# Shaping a nanobody interface against a response regulatory domain

The starting design is a 114-residue nanobody with no reliably predicted position on its target, a response regulatory domain-containing protein from Alphaproteobacteria. All structures and binding outcomes here come from computation, not measurement.

Target: MESIDLAQRRILVVEDEPLLAFDIIEQIEAHNGVALGPVTTLEAGLKALSEMHPDAAIINIHLGPKLVYELADRLLDQEVPFIFASSELRQDIPDRYNSVPLHAKPIDMVKAAAGLMKHGAAQAGE

Starting binder: QVQLQESGGGLVQAGGSLRLSCAASGSVSGDYYMGWYRQAPGKQREFVAISFGHYNGPAGSVKGRFTISRDNAKNTVYLQMNSLEPEDTAVYYCNVRLGYWVYWGQGTQVTVSA

This is the structural model for those sequences.
Amino acid sequence: MESIDLAQRRILVVEDEPLLAFDIIEQIEAHNGVALGPVTTLEAGLKALSEMHPDAAIINIHLGPKLVYELADRLLDQEVPFIFASSELRQDIPDRYNSVPLHAKPIDMVKAAAGLMKHGAAQAGE
Amino acid sequence: QVQLQESGGGLVQAGGSLRLSCAASGSVSGDYYMGWYRQAPGKQREFVAISFGHYNGPAGSVKGRFTISRDNAKNTVYLQMNSLEPEDTAVYYCNVRLGYWVYWGQGTQVTVSA
């Protein structure tokens, strides 16, 4: 089984189901990452993004009665790499997120790490 | 801000029992995670047990021997450790996750002699 290293990246976890959130946190920490959260609501996620400046995020699509998409849009705008951790089908996710990896739960961090390690340094002049 | 106070560690013979306590003070409300981690000399810190909402569960090699419980009125989590083995020797740390904030206690030493 391949080993991966999240290199102390600070990864925001947005997940409202406690056992699923804990599973994600354990996998982040087991692969040398820093788990931020978990946060369980859209509003808490938006606040965490603005206050903590995470290096990456793992976000569920359904957060109680709300969908995560306002947060996802801000992550795209701020060029923070993220993945969806969800049972949703790709065809049910808006096309603007076609480049965002979608992973079924439970998450396999070896497979998910590439989407969390994508760097914005590819932009010239920054 | 949250402060954590651990207690209950000490020296015990193999096969014995200890009960650790961790009291959280400060701005704690709503659903938040309380749990225990441990770190043995020369090893990475490892997860032991977590409590949140109605879920209470140990993990890994301590399943069946350790029990976590929580008194929400006192914002206190307990770790009952039974059938202790020398390999359980470690510093045990209380952990609280409140929203996106993570708090750690100073640790309490548990030493299990053969």

Residues are numbered sequentially along each chain, not by an antibody scheme. Each design is built from, and compared with, the best so far, called the parent.

## The binder's CDR loops

The first design carries Ile50→Leu/Tyr100→Phe, reshaping an aliphatic side chain in CDR2 and removing a hydroxyl in CDR3. The original residues' contacts are unknown. The pair is predicted to leave affinity about as it is. Placement remains uncertain, and the parent stays.

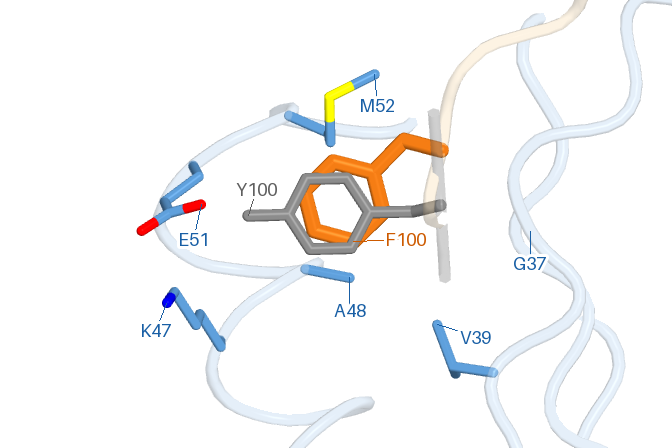
Tyr100→Phe near target Val39, Ala48, Glu51 and Met52, with the old side chain gray, the new one orange and target residues blue. These views use one predicted model apiece and draw its polar contacts as dashes; the text follows the consensus of the predictions, so the two can differ.

Ile50→Pro/Tyr100→Phe alters the same positions. If the binder takes on this pair, its engagement will likely be impaired. Only proline distinguishes it from the previous design, so its restricted backbone may suit position 50 poorly.

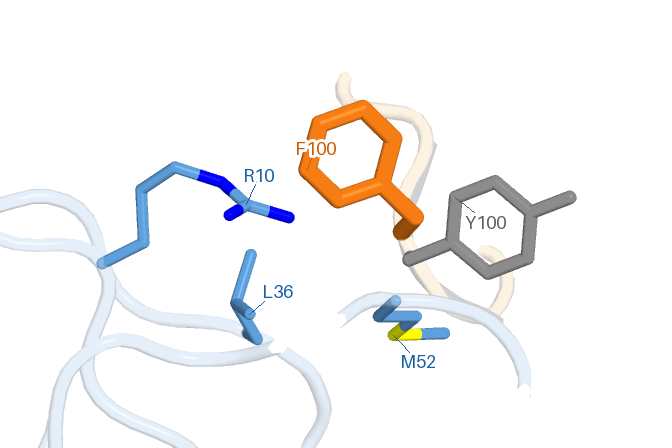
Tyr100→Phe near target Arg10, Leu36 and Met52, with the parent overlaid on the new pose.

Tyr33→Phe removes a hydroxyl from CDR1. This substitution is expected to leave affinity essentially intact. The hydroxyl seems dispensable in this poorly placed parent, which is retained.

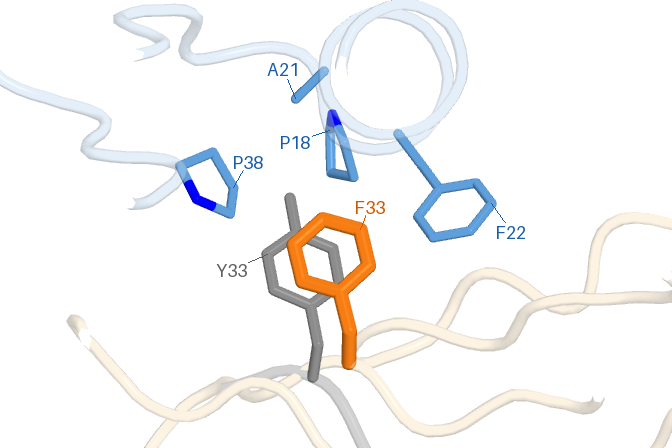
Tyr33→Phe beside target Pro18, Ala21, Phe22 and Pro38.

Tyr33→Val/Phe52→Ile replaces aromatic rings in CDR1 and CDR2 with smaller, branched groups. Modelling suggests that this hinders recognition. Lost aromatic surface could be responsible, but there is no dependable pose to check.

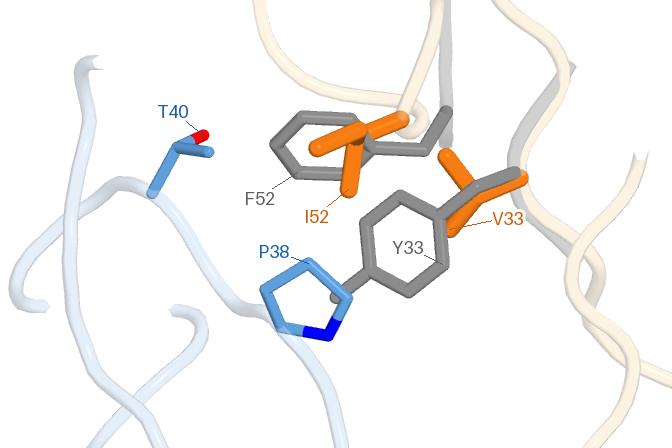
Tyr33→Val/Phe52→Ile near target Pro38 and Thr40, with the parent overlaid on the new pose.

Ile50→Leu/Tyr100→Lys puts a positive charge in CDR3. Compared with the parent, it produces looser predicted binding. Since Leu50 is tolerated alongside Phe100, position 100 probably prefers a ring to a flexible, charged chain.

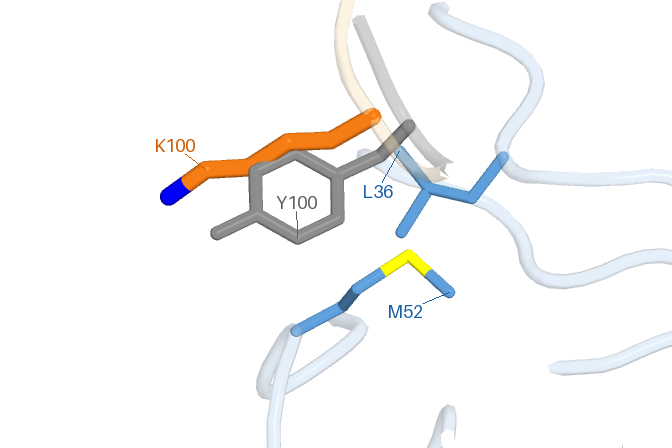
Tyr100→Lys near target Leu36 and Met52, with the parent overlaid on the new pose.

Gly30→Pro/Gly57→Ile replaces glycines in CDR1 and CDR2, neither with known contacts. The prediction is improved affinity, and this design becomes the parent. A pose now emerges, in which Ile57 grazes target Leu19 and Pro30 has no lasting contact. Replacing flexible glycines may steady the loops, though neither substitution can be credited alone.

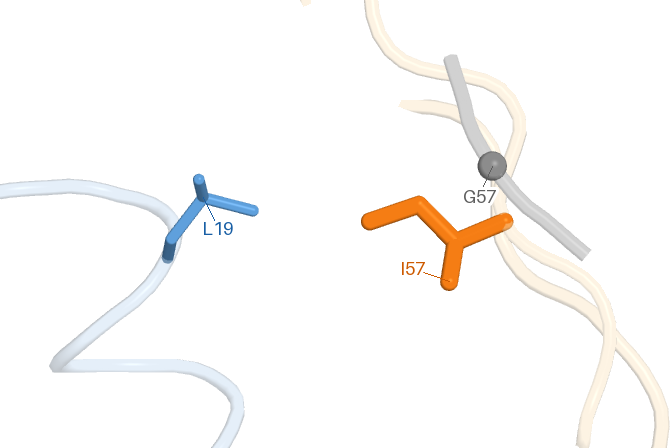
Gly57→Ile beside target Leu19.

## The surface around target Pro18 and Pro38

Next comes Tyr33→Leu/Arg97→Leu. In the parent, Tyr33 hydrogen-bonds to the backbone of target Pro18 and rests against Pro38. Binder Arg97 lies against target Ile25, forms a salt bridge with Glu29 and hydrogen-bonds to the backbones of Ala35 and Gly37. With both leucines, engagement will likely be severely impaired. The pose becomes uncertain, plausibly because leucine side chains cannot supply those polar bonds.

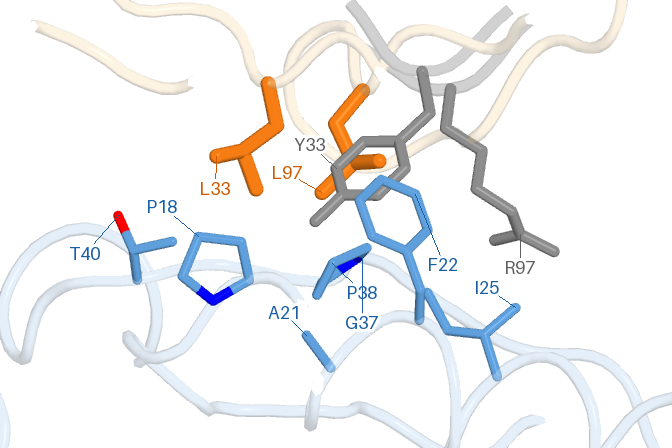
Tyr33→Leu/Arg97→Leu among target Pro18, Phe22, Ile25, Gly37 and Pro38.

Tyr33→Ala/Phe52→Met changes the same tyrosine and the binder ring that covers target Pro18 and Leu19. The pair is expected to lower affinity sharply. No reliable placement remains. A methyl group and a flexible methionine probably cover this nonpolar patch less well than rings do.

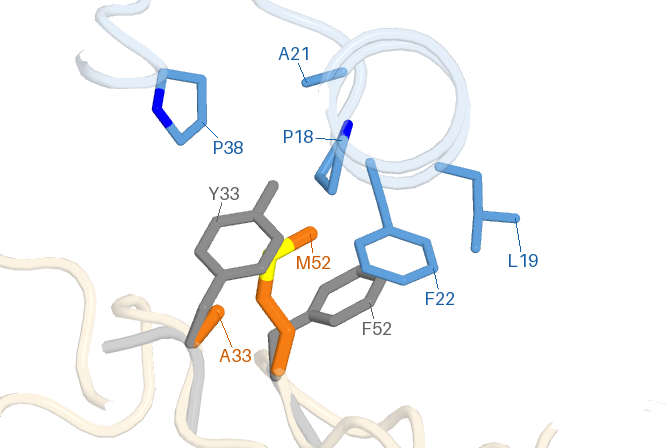
Tyr33→Ala/Phe52→Met overlaid on the parent's pose, near target Pro18, Leu19, Phe22 and Pro38.

Tyr55→Thr shortens a CDR2 residue that leans on target Leu19. Modelling suggests that recognition is largely unaffected, so the parent stays. Thr55 only brushes Leu19, while binder Tyr33 gains packing against target Phe22, which may compensate.

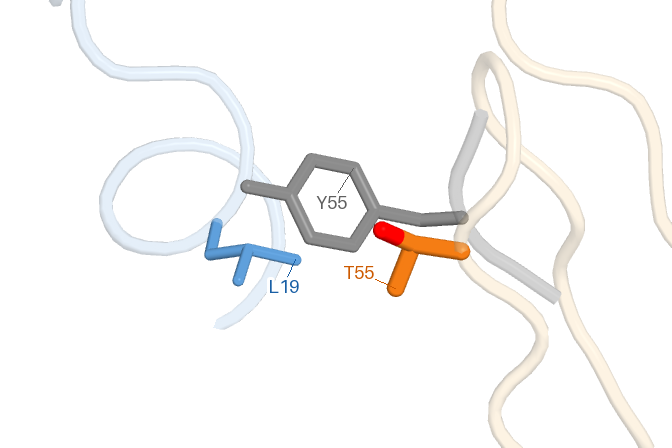
Tyr55→Thr beside target Leu19.

Tyr33→Leu alone replaces the ring that meets target Pro18 and Pro38. Relative to the parent, computed binding is looser, and the pose is no longer dependable. Given the earlier tolerance of phenylalanine, albeit in another parent, the ring may matter more than its hydroxyl. The larger loss when Arg97→Leu is included suggests that the arginine also contributes.

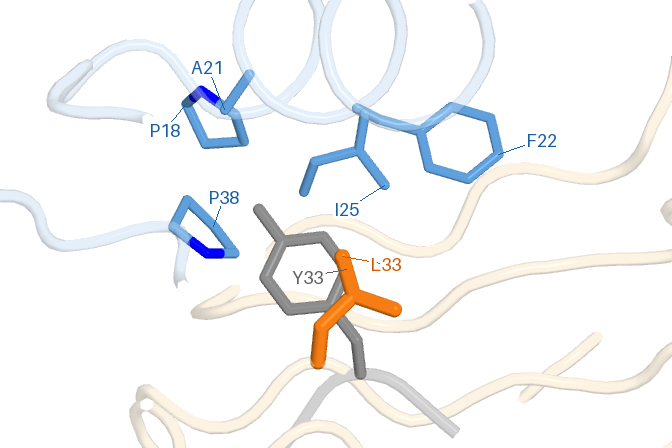
Tyr33→Leu among target Pro18, Ala21, Phe22, Ile25 and Pro38.

Phe52→Leu/Gly99→Thr changes the ring over target Pro18 and Leu19, along with a CDR3 glycine that skims target Gly37, Pro38 and Val39. This is predicted to weaken affinity, and placement is again unresolved. Lost ring packing is a plausible cause, but the threonine's effect cannot be separated.

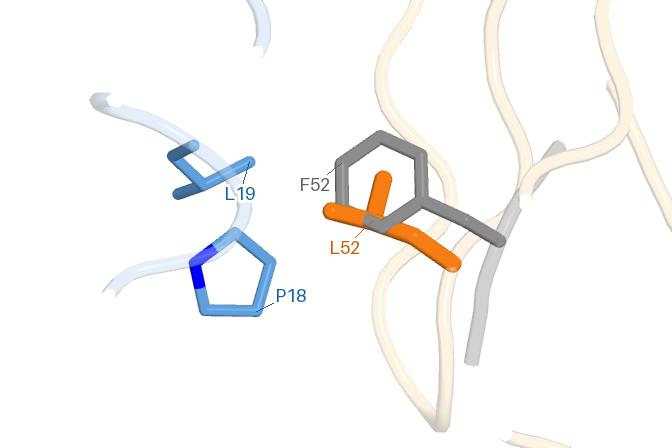
Phe52→Leu beside target Pro18 and Leu19.

## The target helix around Ala48 and the interface rim

Gly99→Tyr puts a large ring where the binder only skims the target's Gly37–Val39 loop. If the binder takes it on, engagement will likely be greatly enhanced, and this design becomes the parent. Tyr99 settles against target Val39, Ala44 and Ala48 and hydrogen-bonds to the Ala48 backbone, while binder Tyr100 loses its packing against Val39. The small alanines probably leave room for a ring that covers nonpolar surface and anchors its polar tip.

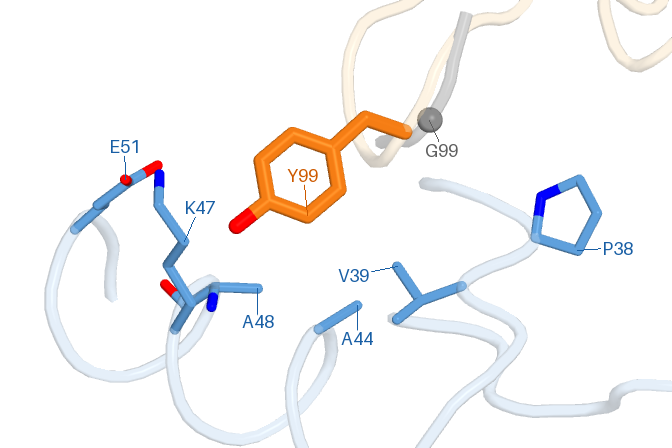
Gly99→Tyr among target Val39, Ala44, Lys47, Ala48 and Glu51.

Tyr32→Asp/Asn56→Leu changes CDR1 and CDR2 residues with no persistent target contact. The pair is expected to raise affinity and is carried forward. Neither new residue holds a contact either, but binder Tyr37 now packs against target Glu26, and binder Tyr99 hydrogen-bonds to target Glu51. The benefit may be indirect, through a shift in how the binder sits.

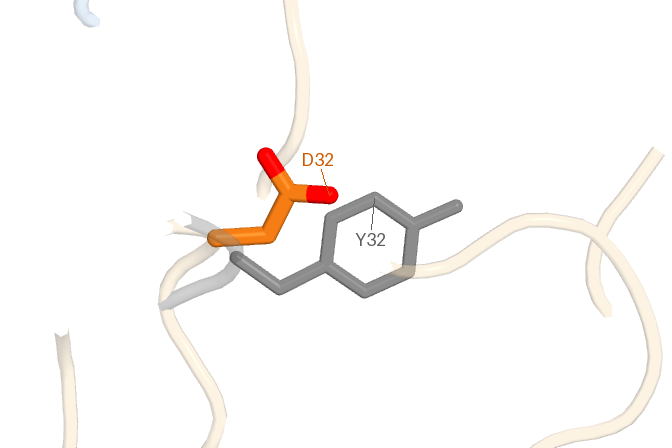
Tyr32→Asp, with no target residue near enough to draw.

Tyr55→Thr/Tyr99→Asp replaces the ring on target Leu19 and the ring now meeting target Val39, Ala44, Lys47, Ala48 and Glu51. Modelling suggests that this hinders recognition. Neither replacement keeps a stable contact, and binder Tyr37 loses its packing against target Glu26. Binder Tyr100 gains a backbone-to-backbone hydrogen bond with target Gly37, and binder Trp101 meets target Leu36. Because Thr55 is tolerated in an earlier parent, Asp99 is the likelier cause.

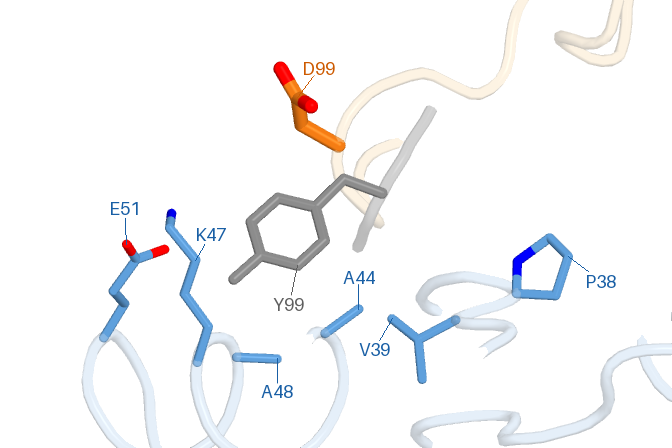
Tyr99→Asp near target Val39, Ala44, Ala48 and Glu51.

Asp31→Thr/Tyr99→Asp pairs the same ring replacement with a change at a CDR1 position lacking steady contact. Against the parent, it produces looser modelled binding. Thr31 stays unengaged, and Asp99 merely grazes target Gly37 and Pro38. Binder Tyr37, Tyr100 and Trp101 change contacts as before, again pointing to position 99.

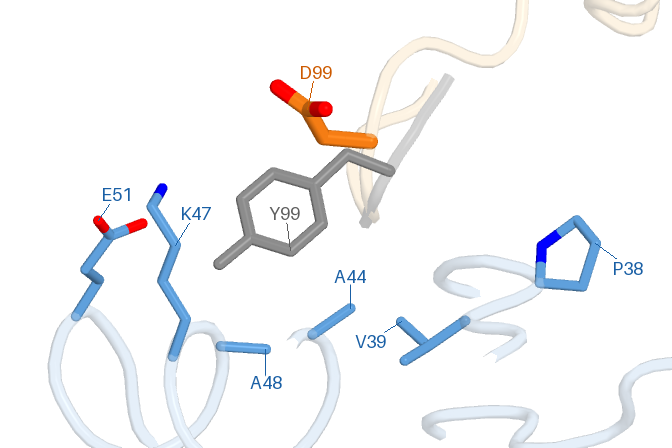
Tyr99→Asp beside target Pro38, Val39, Lys47 and Ala48.

Tyr99→Leu exchanges that ring, with its packing and hydrogen bonds along the target helix, for an aliphatic group. The prediction is much weaker affinity. Leu99 makes only glancing contact with target Gly37, so hydrophobicity alone appears insufficient without tyrosine's reach and hydroxyl. The contacts do not explain why this loss exceeds those of the aspartate designs.

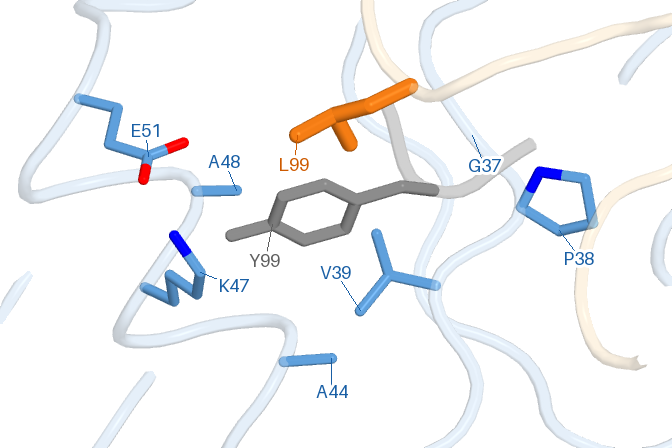
Tyr99→Leu near target Gly37, Val39, Ala44, Ala48 and Glu51.

Pro58→Tyr/Tyr99→Asp changes a CDR2 proline without lasting contact, together with the helix-facing tyrosine. With this pair, engagement will likely be impaired. Tyr58 finds no steady partner, and Asp99 only brushes target Gly37, Pro38, Val39 and Ala44. Aspartate seems too short and polar to replace the ring.

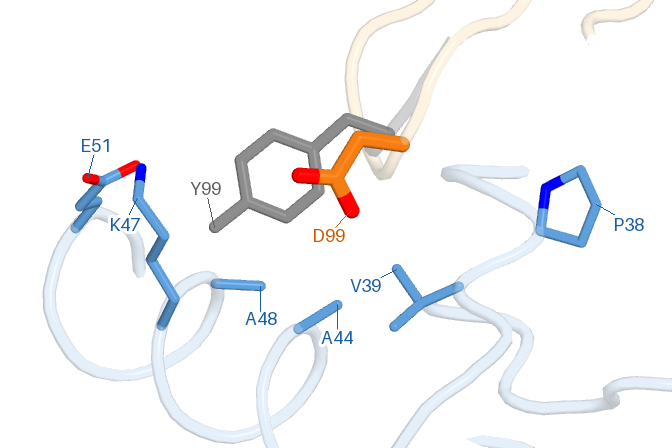
Tyr99→Asp among target Pro38, Val39, Ala44 and Glu51.

## The whole interface

The best design overall carries Gly30→Pro/Tyr32→Asp/Asn56→Leu/Gly57→Ile/Gly99→Tyr. It is predicted to bind far better than the starting design, with a confidently modelled interface.

Final binder: QVQLQESGGGLVQAGGSLRLSCAASGSVSPDDYMGWYRQAPGKQREFVAISFGHYLIPAGSVKGRFTISRDNAKNTVYLQMNSLEPEDTAVYYCNVRLYYWVYWGQGTQVTVSA

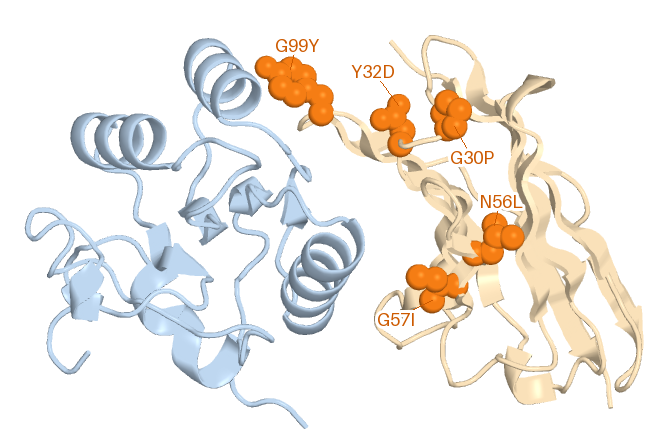
The final complex, with the target pale blue, the binder pale orange and side chains that differ from the start as orange spheres.

The predictions favor aromatic coverage of the target's nonpolar patches, secured by polar bonds. Binder position 99 does best with tyrosine, which lies across target Val39 and the neighboring helix and hydrogen-bonds to Ala48 and Glu51. A ring also seems preferred at binder position 100, against target Ala48, Glu51 and Met52. Binder Tyr33 and Phe52 together cover target Pro18, Leu19, Phe22 and Pro38, while binder Arg97 offers a long, positive side chain to target Glu29 and nearby backbone.

The framework also takes part, although its residues are untested: binder Tyr37 meets target Glu26, binder Arg45 pairs with target Glu29, and binder Phe47 rests on target Phe22 and Glu26. At the binder's rim, the predictions favor Pro30 with Ile57 and Asp32 with Leu56, each supported only as a pair, and tolerate threonine at 55. They argue against proline at 50, lysine at 100, leucine or aspartate at 99 and aliphatic residues at 33. On the evidence of combined substitutions, they also discourage giving up Phe52 or Arg97.